Designing a minibinder against a Pseudomonas YCII-related protein

The target was a YCII-related domain-containing protein from Pseudomonas. Its binding site combined a stretch of strand, an acidic helix and nearby loops.

Target sequence: MLYAITLTYIESSDAINAVLDTHKNWLAHHLSTERILCAGPLAHGGGGFILAHAATLSEIEEMLADDPFVAEGLVRTDILAIQPALRATNFPGDWAEGAKPIAPGQG

Starting binder, 93 residues: SAHSEQADFIMERLMREIRRILREAGYTEEEQEIIVNKRYDLWRNRIEQVAEISEALGASPEEALERLAHLIRIIARQFRRILRRRGFRHLLR

Backbone model:
Amino acid sequence: MLYAITLTYIESSDAINAVLDTHKNWLAHHLSTERILCAGPLAHGGGGFILAHAATLSEIEEMLADDPFVAEGLVRTDILAIQPALRATNFPGDWAEGAKPIAPGQG
Amino acid sequence: SAHSEQADFIMERLMREIRRILREAGYTEEEQEIIVNKRYDLWRNRIEQVAEISEALGASPEEALERLAHLIRIIARQFRRILRRRGFRHLLR
Repeated sequence: MLYAITLTYIESSDAINAVLDTHKNWLAHHLSTERILCAGPLAHGGGGFILAHAATLSEIEEMLADDPFVAEGLVRTDILAIQPALRATNFPGDWAEGAKPIAPGQG
Repeated sequence: SAHSEQADFIMERLMREIRRILREAGYTEEEQEIIVNKRYDLWRNRIEQVAEISEALGASPEEALERLAHLIRIIARQFRRILRRRGFRHLLR
């Protein structure tokens, strides 16, 4: 299962910046284990986005509980669970189990 | 609906625990209301999201309730951490 996660800042920039390095270390850890697949700031500001995969929602909940942004109450968290149906062939199949690969056009 | 009833039940359990934590830390009932009101929608939205995802994934009512019970233990633990580290006096201004 894929999970699209939005973190929205609900506290001051000073509070966010105080734990920003710890949040980045948390991201790096979960990227290195491929739990988190990509992450970045929202283009319009005010938060960030995380794409993750897990077998269970509980794994996502436990991962988020350790994020200093979440632990310090600095963000609202919104989660979408996605059952992958289709994937590009370059998207790793292990990240979208059960998805049908669609090859690029021959042109 | 049954989904809304589980969320309401779990939210009531969370509110009792959060108010107990604040009372033990010496916040008055009026202060507790201000602090709770700042976070109520955040907690309710999270509880509803977990309930909705659990139902969509085919969880039994008992499994969904167990996941929600686990979630509010996580929320209460994080609330105690916030209280210990910086408290909530900044919200009372």

The binder initially met the target through its second and third helices. Every effect on binding described here was computed from predicted structures, and neither structures nor outcomes were measured. Each mutant was made from, and compared with, the best design so far, called the incumbent.

1. Glutamine in place of binder Leu57 was expected to enhance affinity and was carried forward. In the second helix, leucine had only grazed target Met1, while glutamine lightly touched Tyr3 and Ala81 too. Binder His70 also settled against target Glu62. A polar side chain may have suited this loosely packed spot.

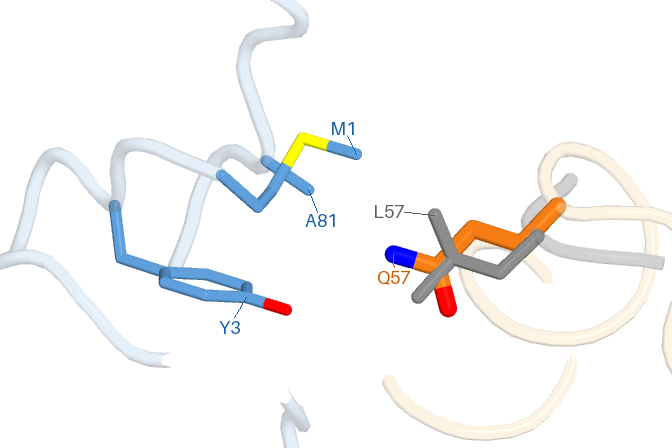
Glutamine (orange) in place of binder Leu57 (gray), with target Met1, Tyr3 and Ala81 (blue). The close-ups each come from a single predicted structure, whose polar contacts are dashed; the text counts only contacts that most of the models share.

2. With tryptophan in place of binder Gln57, predicted affinity fell sharply. Glutamine had sat lightly against target Met1, Tyr3 and Ala81, but this mutant could not be placed reliably on the target. The ring was perhaps too bulky, and glutamine stayed.

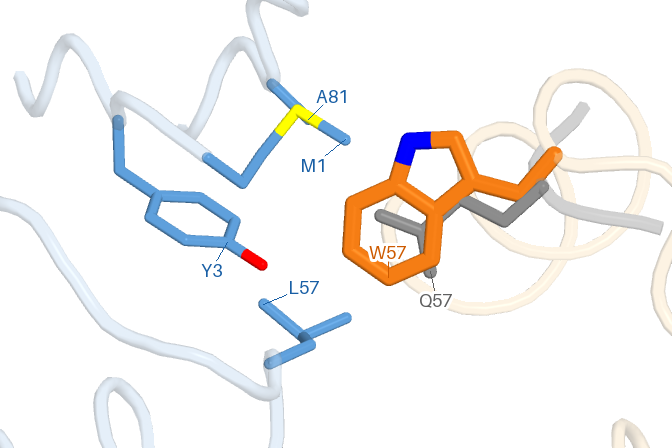
Tryptophan in place of binder Gln57, with target Met1, Tyr3, Leu57 and Ala81.

3. Glutamine in place of binder Arg39 was expected to reduce affinity and was dropped. This second-helix arginine had formed a salt bridge with target Glu11, whereas neutral glutamine found no lasting partner. The bridge from binder Arg86 to target Glu72 also disappeared, so lost charge pairing was a plausible cause.

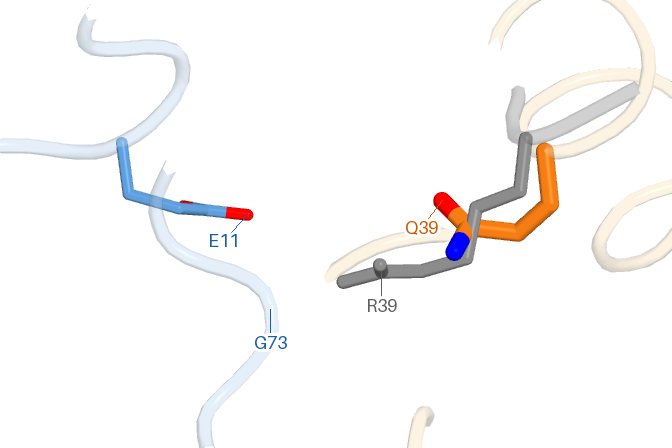
Glutamine in place of binder Arg39, with target Glu11 and Gly73.

4. Leucine in place of binder Ile74, together with valine in place of Ile82, enhanced predicted affinity, and both third-helix edits were kept. Leucine extended the packing from target Glu61 to Glu62, while valine touched target Ala71 as well as Glu72. Binder Arg39 traded target Glu11 for the Ala71 backbone and Gly73, although hydrogen bonds were lost elsewhere. Neither edit could be credited alone.

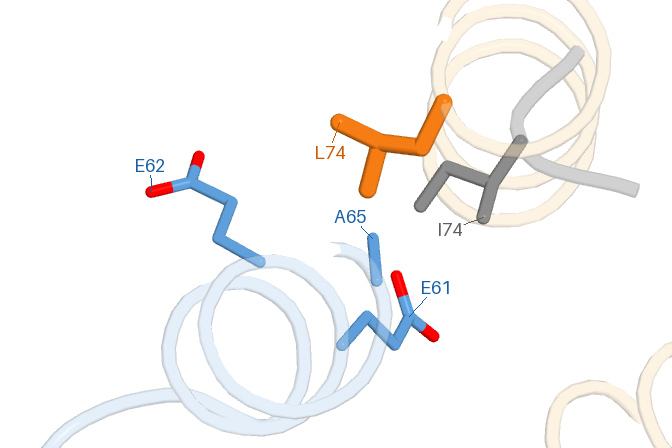
Leucine in place of binder Ile74, with target Glu61, Glu62 and Ala65.

5. Lysine in place of binder Arg86 was expected to leave affinity about unchanged, so the incumbent stood. Both side chains formed a salt bridge from the third helix to target Glu72, suggesting that either positive group could serve.

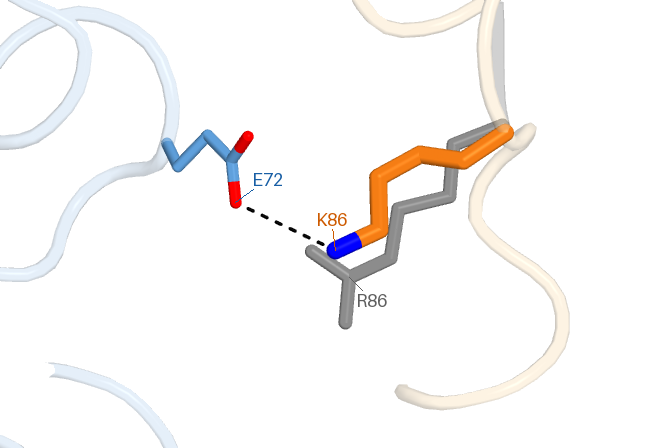
Lysine in place of binder Arg86, with target Glu72.

6. A large reduction in affinity was predicted for lysine in place of binder Val82. Lysine gained a salt bridge with target Glu72 but gave up valine's packing against Ala71, and binder Arg39 lost its hold on target Ala71 and Gly73. The added charge pair apparently could not replace a compact nonpolar fit, and valine remained.

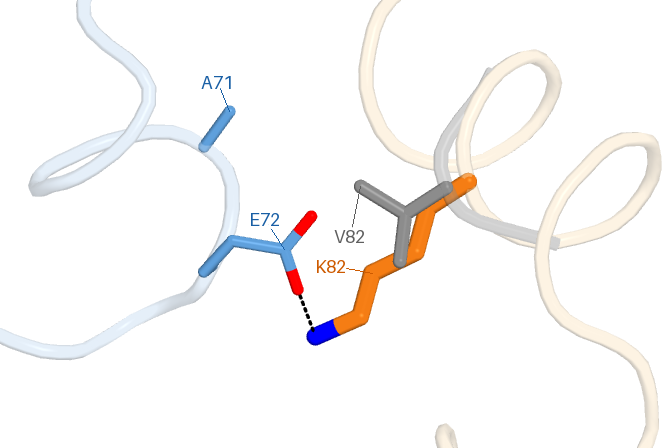
Lysine in place of binder Val82, with target Ala71 and Glu72.

7. Glutamine in place of binder Asn45 and histidine in place of Gln49 were together expected to reduce affinity greatly, and neither second-helix edit was kept. Position 45 retained its hydrogen bond to the target Thr77 backbone and added packing against Arg76. Histidine still bonded to the target Ile79 backbone but lost glutamine's contacts with Thr77 and Asp78. Glutamine's amide may have matched the strand better, though the edits were not separated.

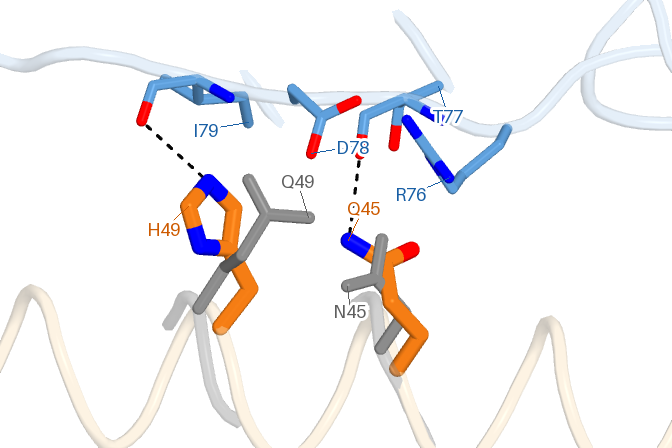
Glutamine in place of binder Asn45 and histidine in place of Gln49, with target Arg76 through Ile79.

8. Valine in place of binder Ile53 sharply reduced modelled affinity and was discarded. This second-helix position still touched target Leu57 but exchanged Ile79 for Ala81. Farther away, binder Leu42 lost target Ile10, and binder Arg39 lost target Ala71 and Gly73. Isoleucine's extra carbon probably helped seat the helix on this hydrophobic patch.

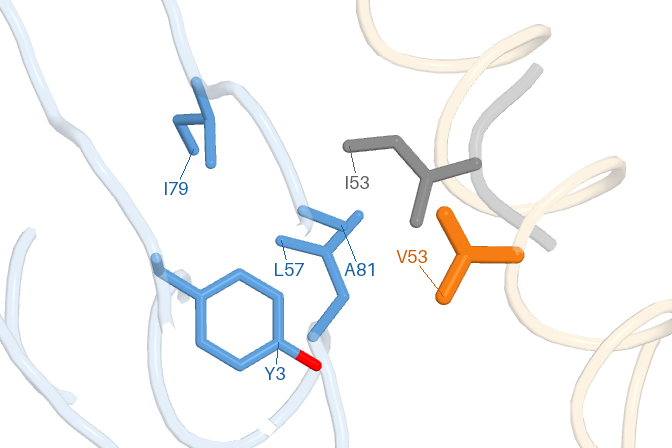
Valine in place of binder Ile53, with target Tyr3, Leu57, Ile79 and Ala81.

9. Combining glutamate in place of binder Leu71 with lysine in place of Arg81, both in the third helix, was expected to reduce affinity severely. Where leucine had rested against target Glu61, glutamate brought a like charge, and lysine lost arginine's salt bridge with target Asp66. Either change could have been responsible, and both were dropped.

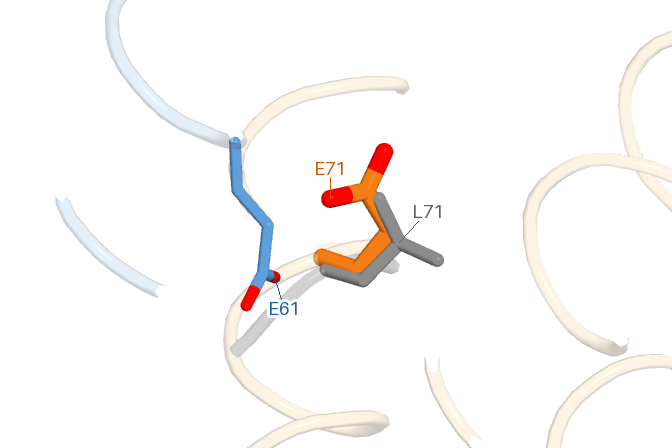
Glutamate in place of binder Leu71, with target Glu61.

10. Predicted affinity declined with arginine in place of binder Gln78, leaving the incumbent unchanged. From the third helix, glutamine had touched target Ala65 and hydrogen-bonded to Asp66. Arginine kept that packing, bonded to the Ala65 backbone and formed a salt bridge with Asp66. These seemingly favorable contacts did not explain the result.

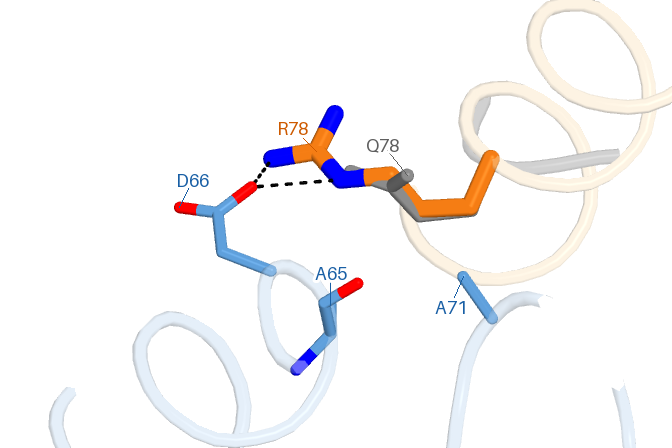
Arginine in place of binder Gln78, with target Ala65, Asp66 and Ala71.

11. Aspartate in place of binder Leu42, paired with tryptophan in place of Val50, was expected to reduce affinity greatly. In the incumbent's second helix, leucine lay against target Ile10, Gly73 and Arg76, and valine against target Leu57 and Glu61. The mutant had no dependable bound arrangement and was set aside. A buried charge, excess bulk or both may have been at fault.

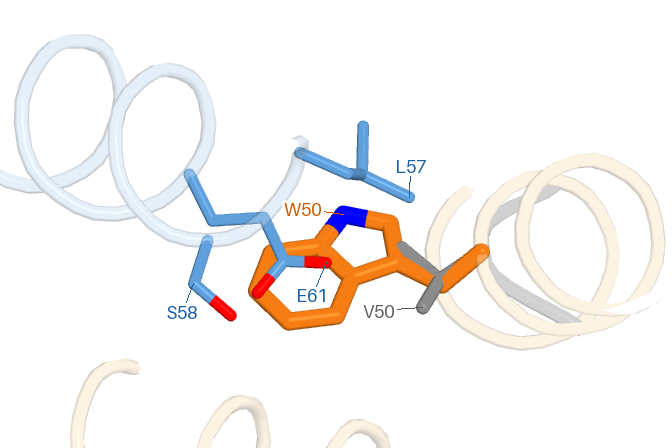
Tryptophan in place of binder Val50, overlaid on the incumbent's pose, with target Leu57, Ser58 and Glu61.

12. For lysine in place of binder Gln49 with isoleucine in place of Val50, the prediction was a steep loss of affinity, and neither was retained. Isoleucine preserved the packing against target Leu57 and Glu61, but lysine lost the backbone hydrogen bonds to target Thr77 and Ile79. Binder Asn45 also released target Thr77. This pointed toward position 49 without isolating it.

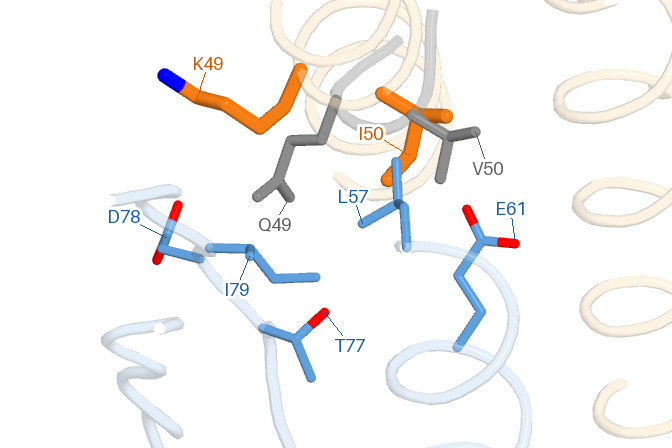
Lysine in place of binder Gln49 and isoleucine in place of Val50, with target Leu57, Glu61 and Thr77 through Ile79.

13. Asparagine in place of binder Gln78 was expected to enhance affinity, making this mutant the incumbent. Glutamine's packing against target Ala65 and bond to Asp66 gave way to a hydrogen bond with the Ala65 backbone and packing against Ala71. Binder Arg39 returned to target Glu11. The shorter amide perhaps fitted more easily against the target helix.

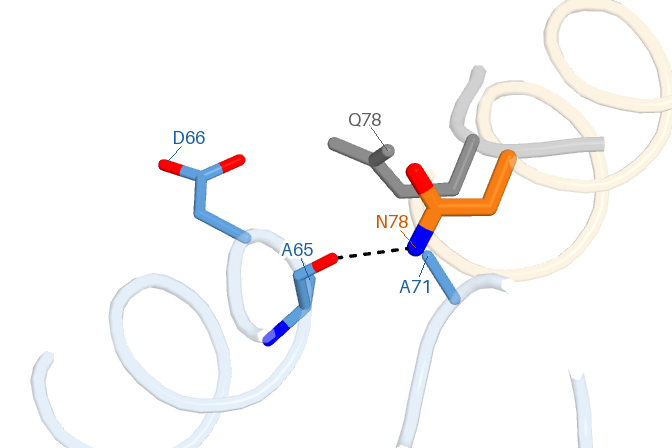
Asparagine in place of binder Gln78, with target Ala65, Asp66 and Ala71.

14. Histidine in place of binder Asn45 and tyrosine in place of His90 jointly enhanced predicted affinity, and both were adopted. Asparagine had by then only brushed target Arg76, whereas histidine packed against it and hydrogen-bonded to Asp78 and the Thr77 backbone. In the binder's fourth helix, previously unengaged position 90 gained packing and a hydrogen bond with target Glu72. Together these contacts seemingly outweighed the salt bridges lost by binder Arg39 and Arg85.

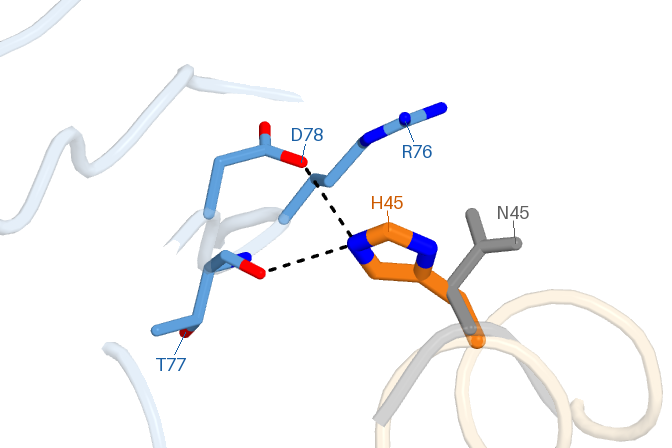
Histidine in place of binder Asn45, with target Arg76, Thr77 and Asp78.

15. Phenylalanine in place of binder Asn78 was expected to reduce affinity, so asparagine stayed. The ring lay against target Ala65 and Asp66 but gave up the Ala65 backbone hydrogen bond and the Ala71 contact. As with arginine, a larger side chain seemed less suitable here.

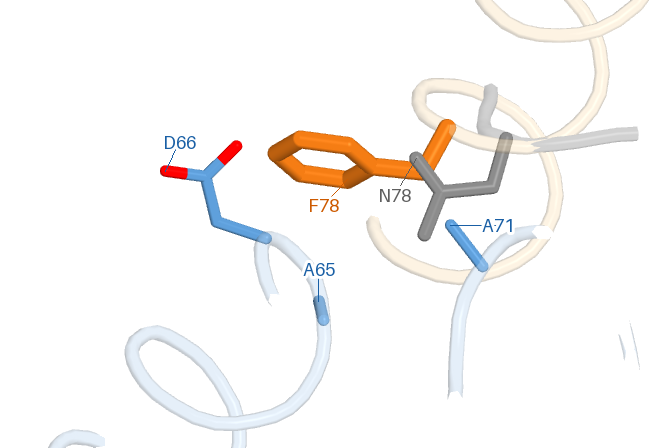
Phenylalanine in place of binder Asn78, with target Ala65, Asp66 and Ala71.

16. Arginine in place of binder Gln49 reduced computed affinity and was not kept. A salt bridge with target Asp78 replaced glutamine's packing and its hydrogen bonds to the Thr77 and Ile79 backbone. This single edit suggested that matching the strand's backbone mattered more than pairing charges.

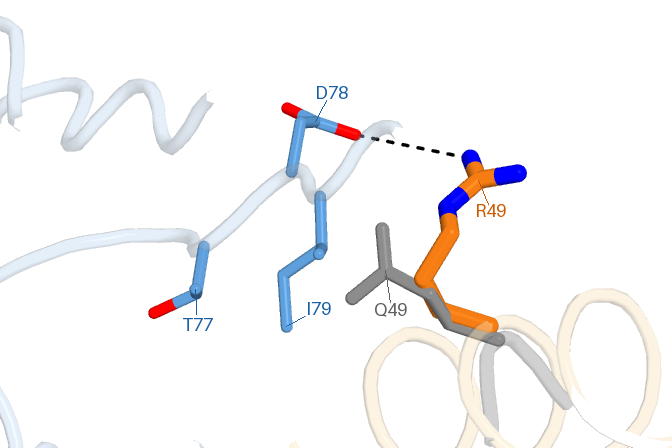
Arginine in place of binder Gln49, with target Thr77, Asp78 and Ile79.

The best design was mutant 14, carrying His45, Gln57, Leu74, Asn78, Val82 and Tyr90. Its interface was modelled with confidence, and together its edits were expected to enhance affinity greatly over the start.

Final binder: SAHSEQADFIMERLMREIRRILREAGYTEEEQEIIVNKRYDLWRHRIEQVAEISEAQGASPEEALERLAHLIRLIARNFRRVLRRRGFRYLLR

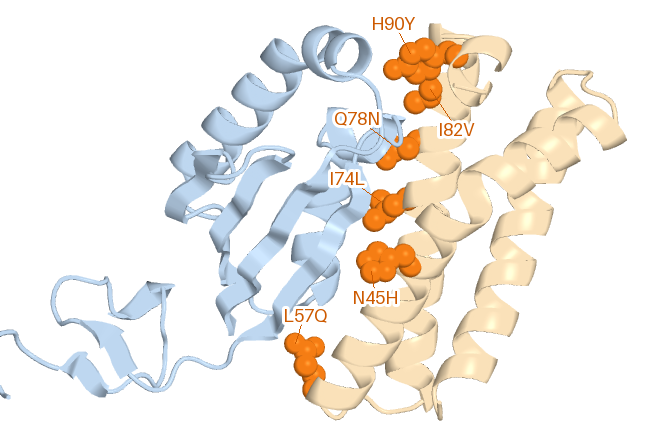
The final complex, with the target pale blue, the binder pale orange and side chains differing from the start as orange spheres.

Along the target strand, the predictions favored glutamine at binder position 49, bonding to the backbone of target Thr77 and Ile79. Around it they favored aliphatic packing from binder Leu42, Val50 and Ile53, with polar Gln57 at the margin. Against the acidic helix, the preferred binder offered Leu71 and Leu74 for packing, a short amide at 78, a compact nonpolar residue at 82, and positive charges at 46, 77 and 86 facing target Glu61, Asp66 and Glu72, respectively. Binder His45 and Tyr90 added hydrogen-bonding rings, though their benefit was seen only as a pair.

The predictions disfavored bulky groups at binder positions 57 and 78, shortening Ile53, and salt bridges gained at the expense of backbone bonds or close packing. Acidic residues at binder packing positions 42 and 71 also looked best avoided, although each was tried only alongside another edit.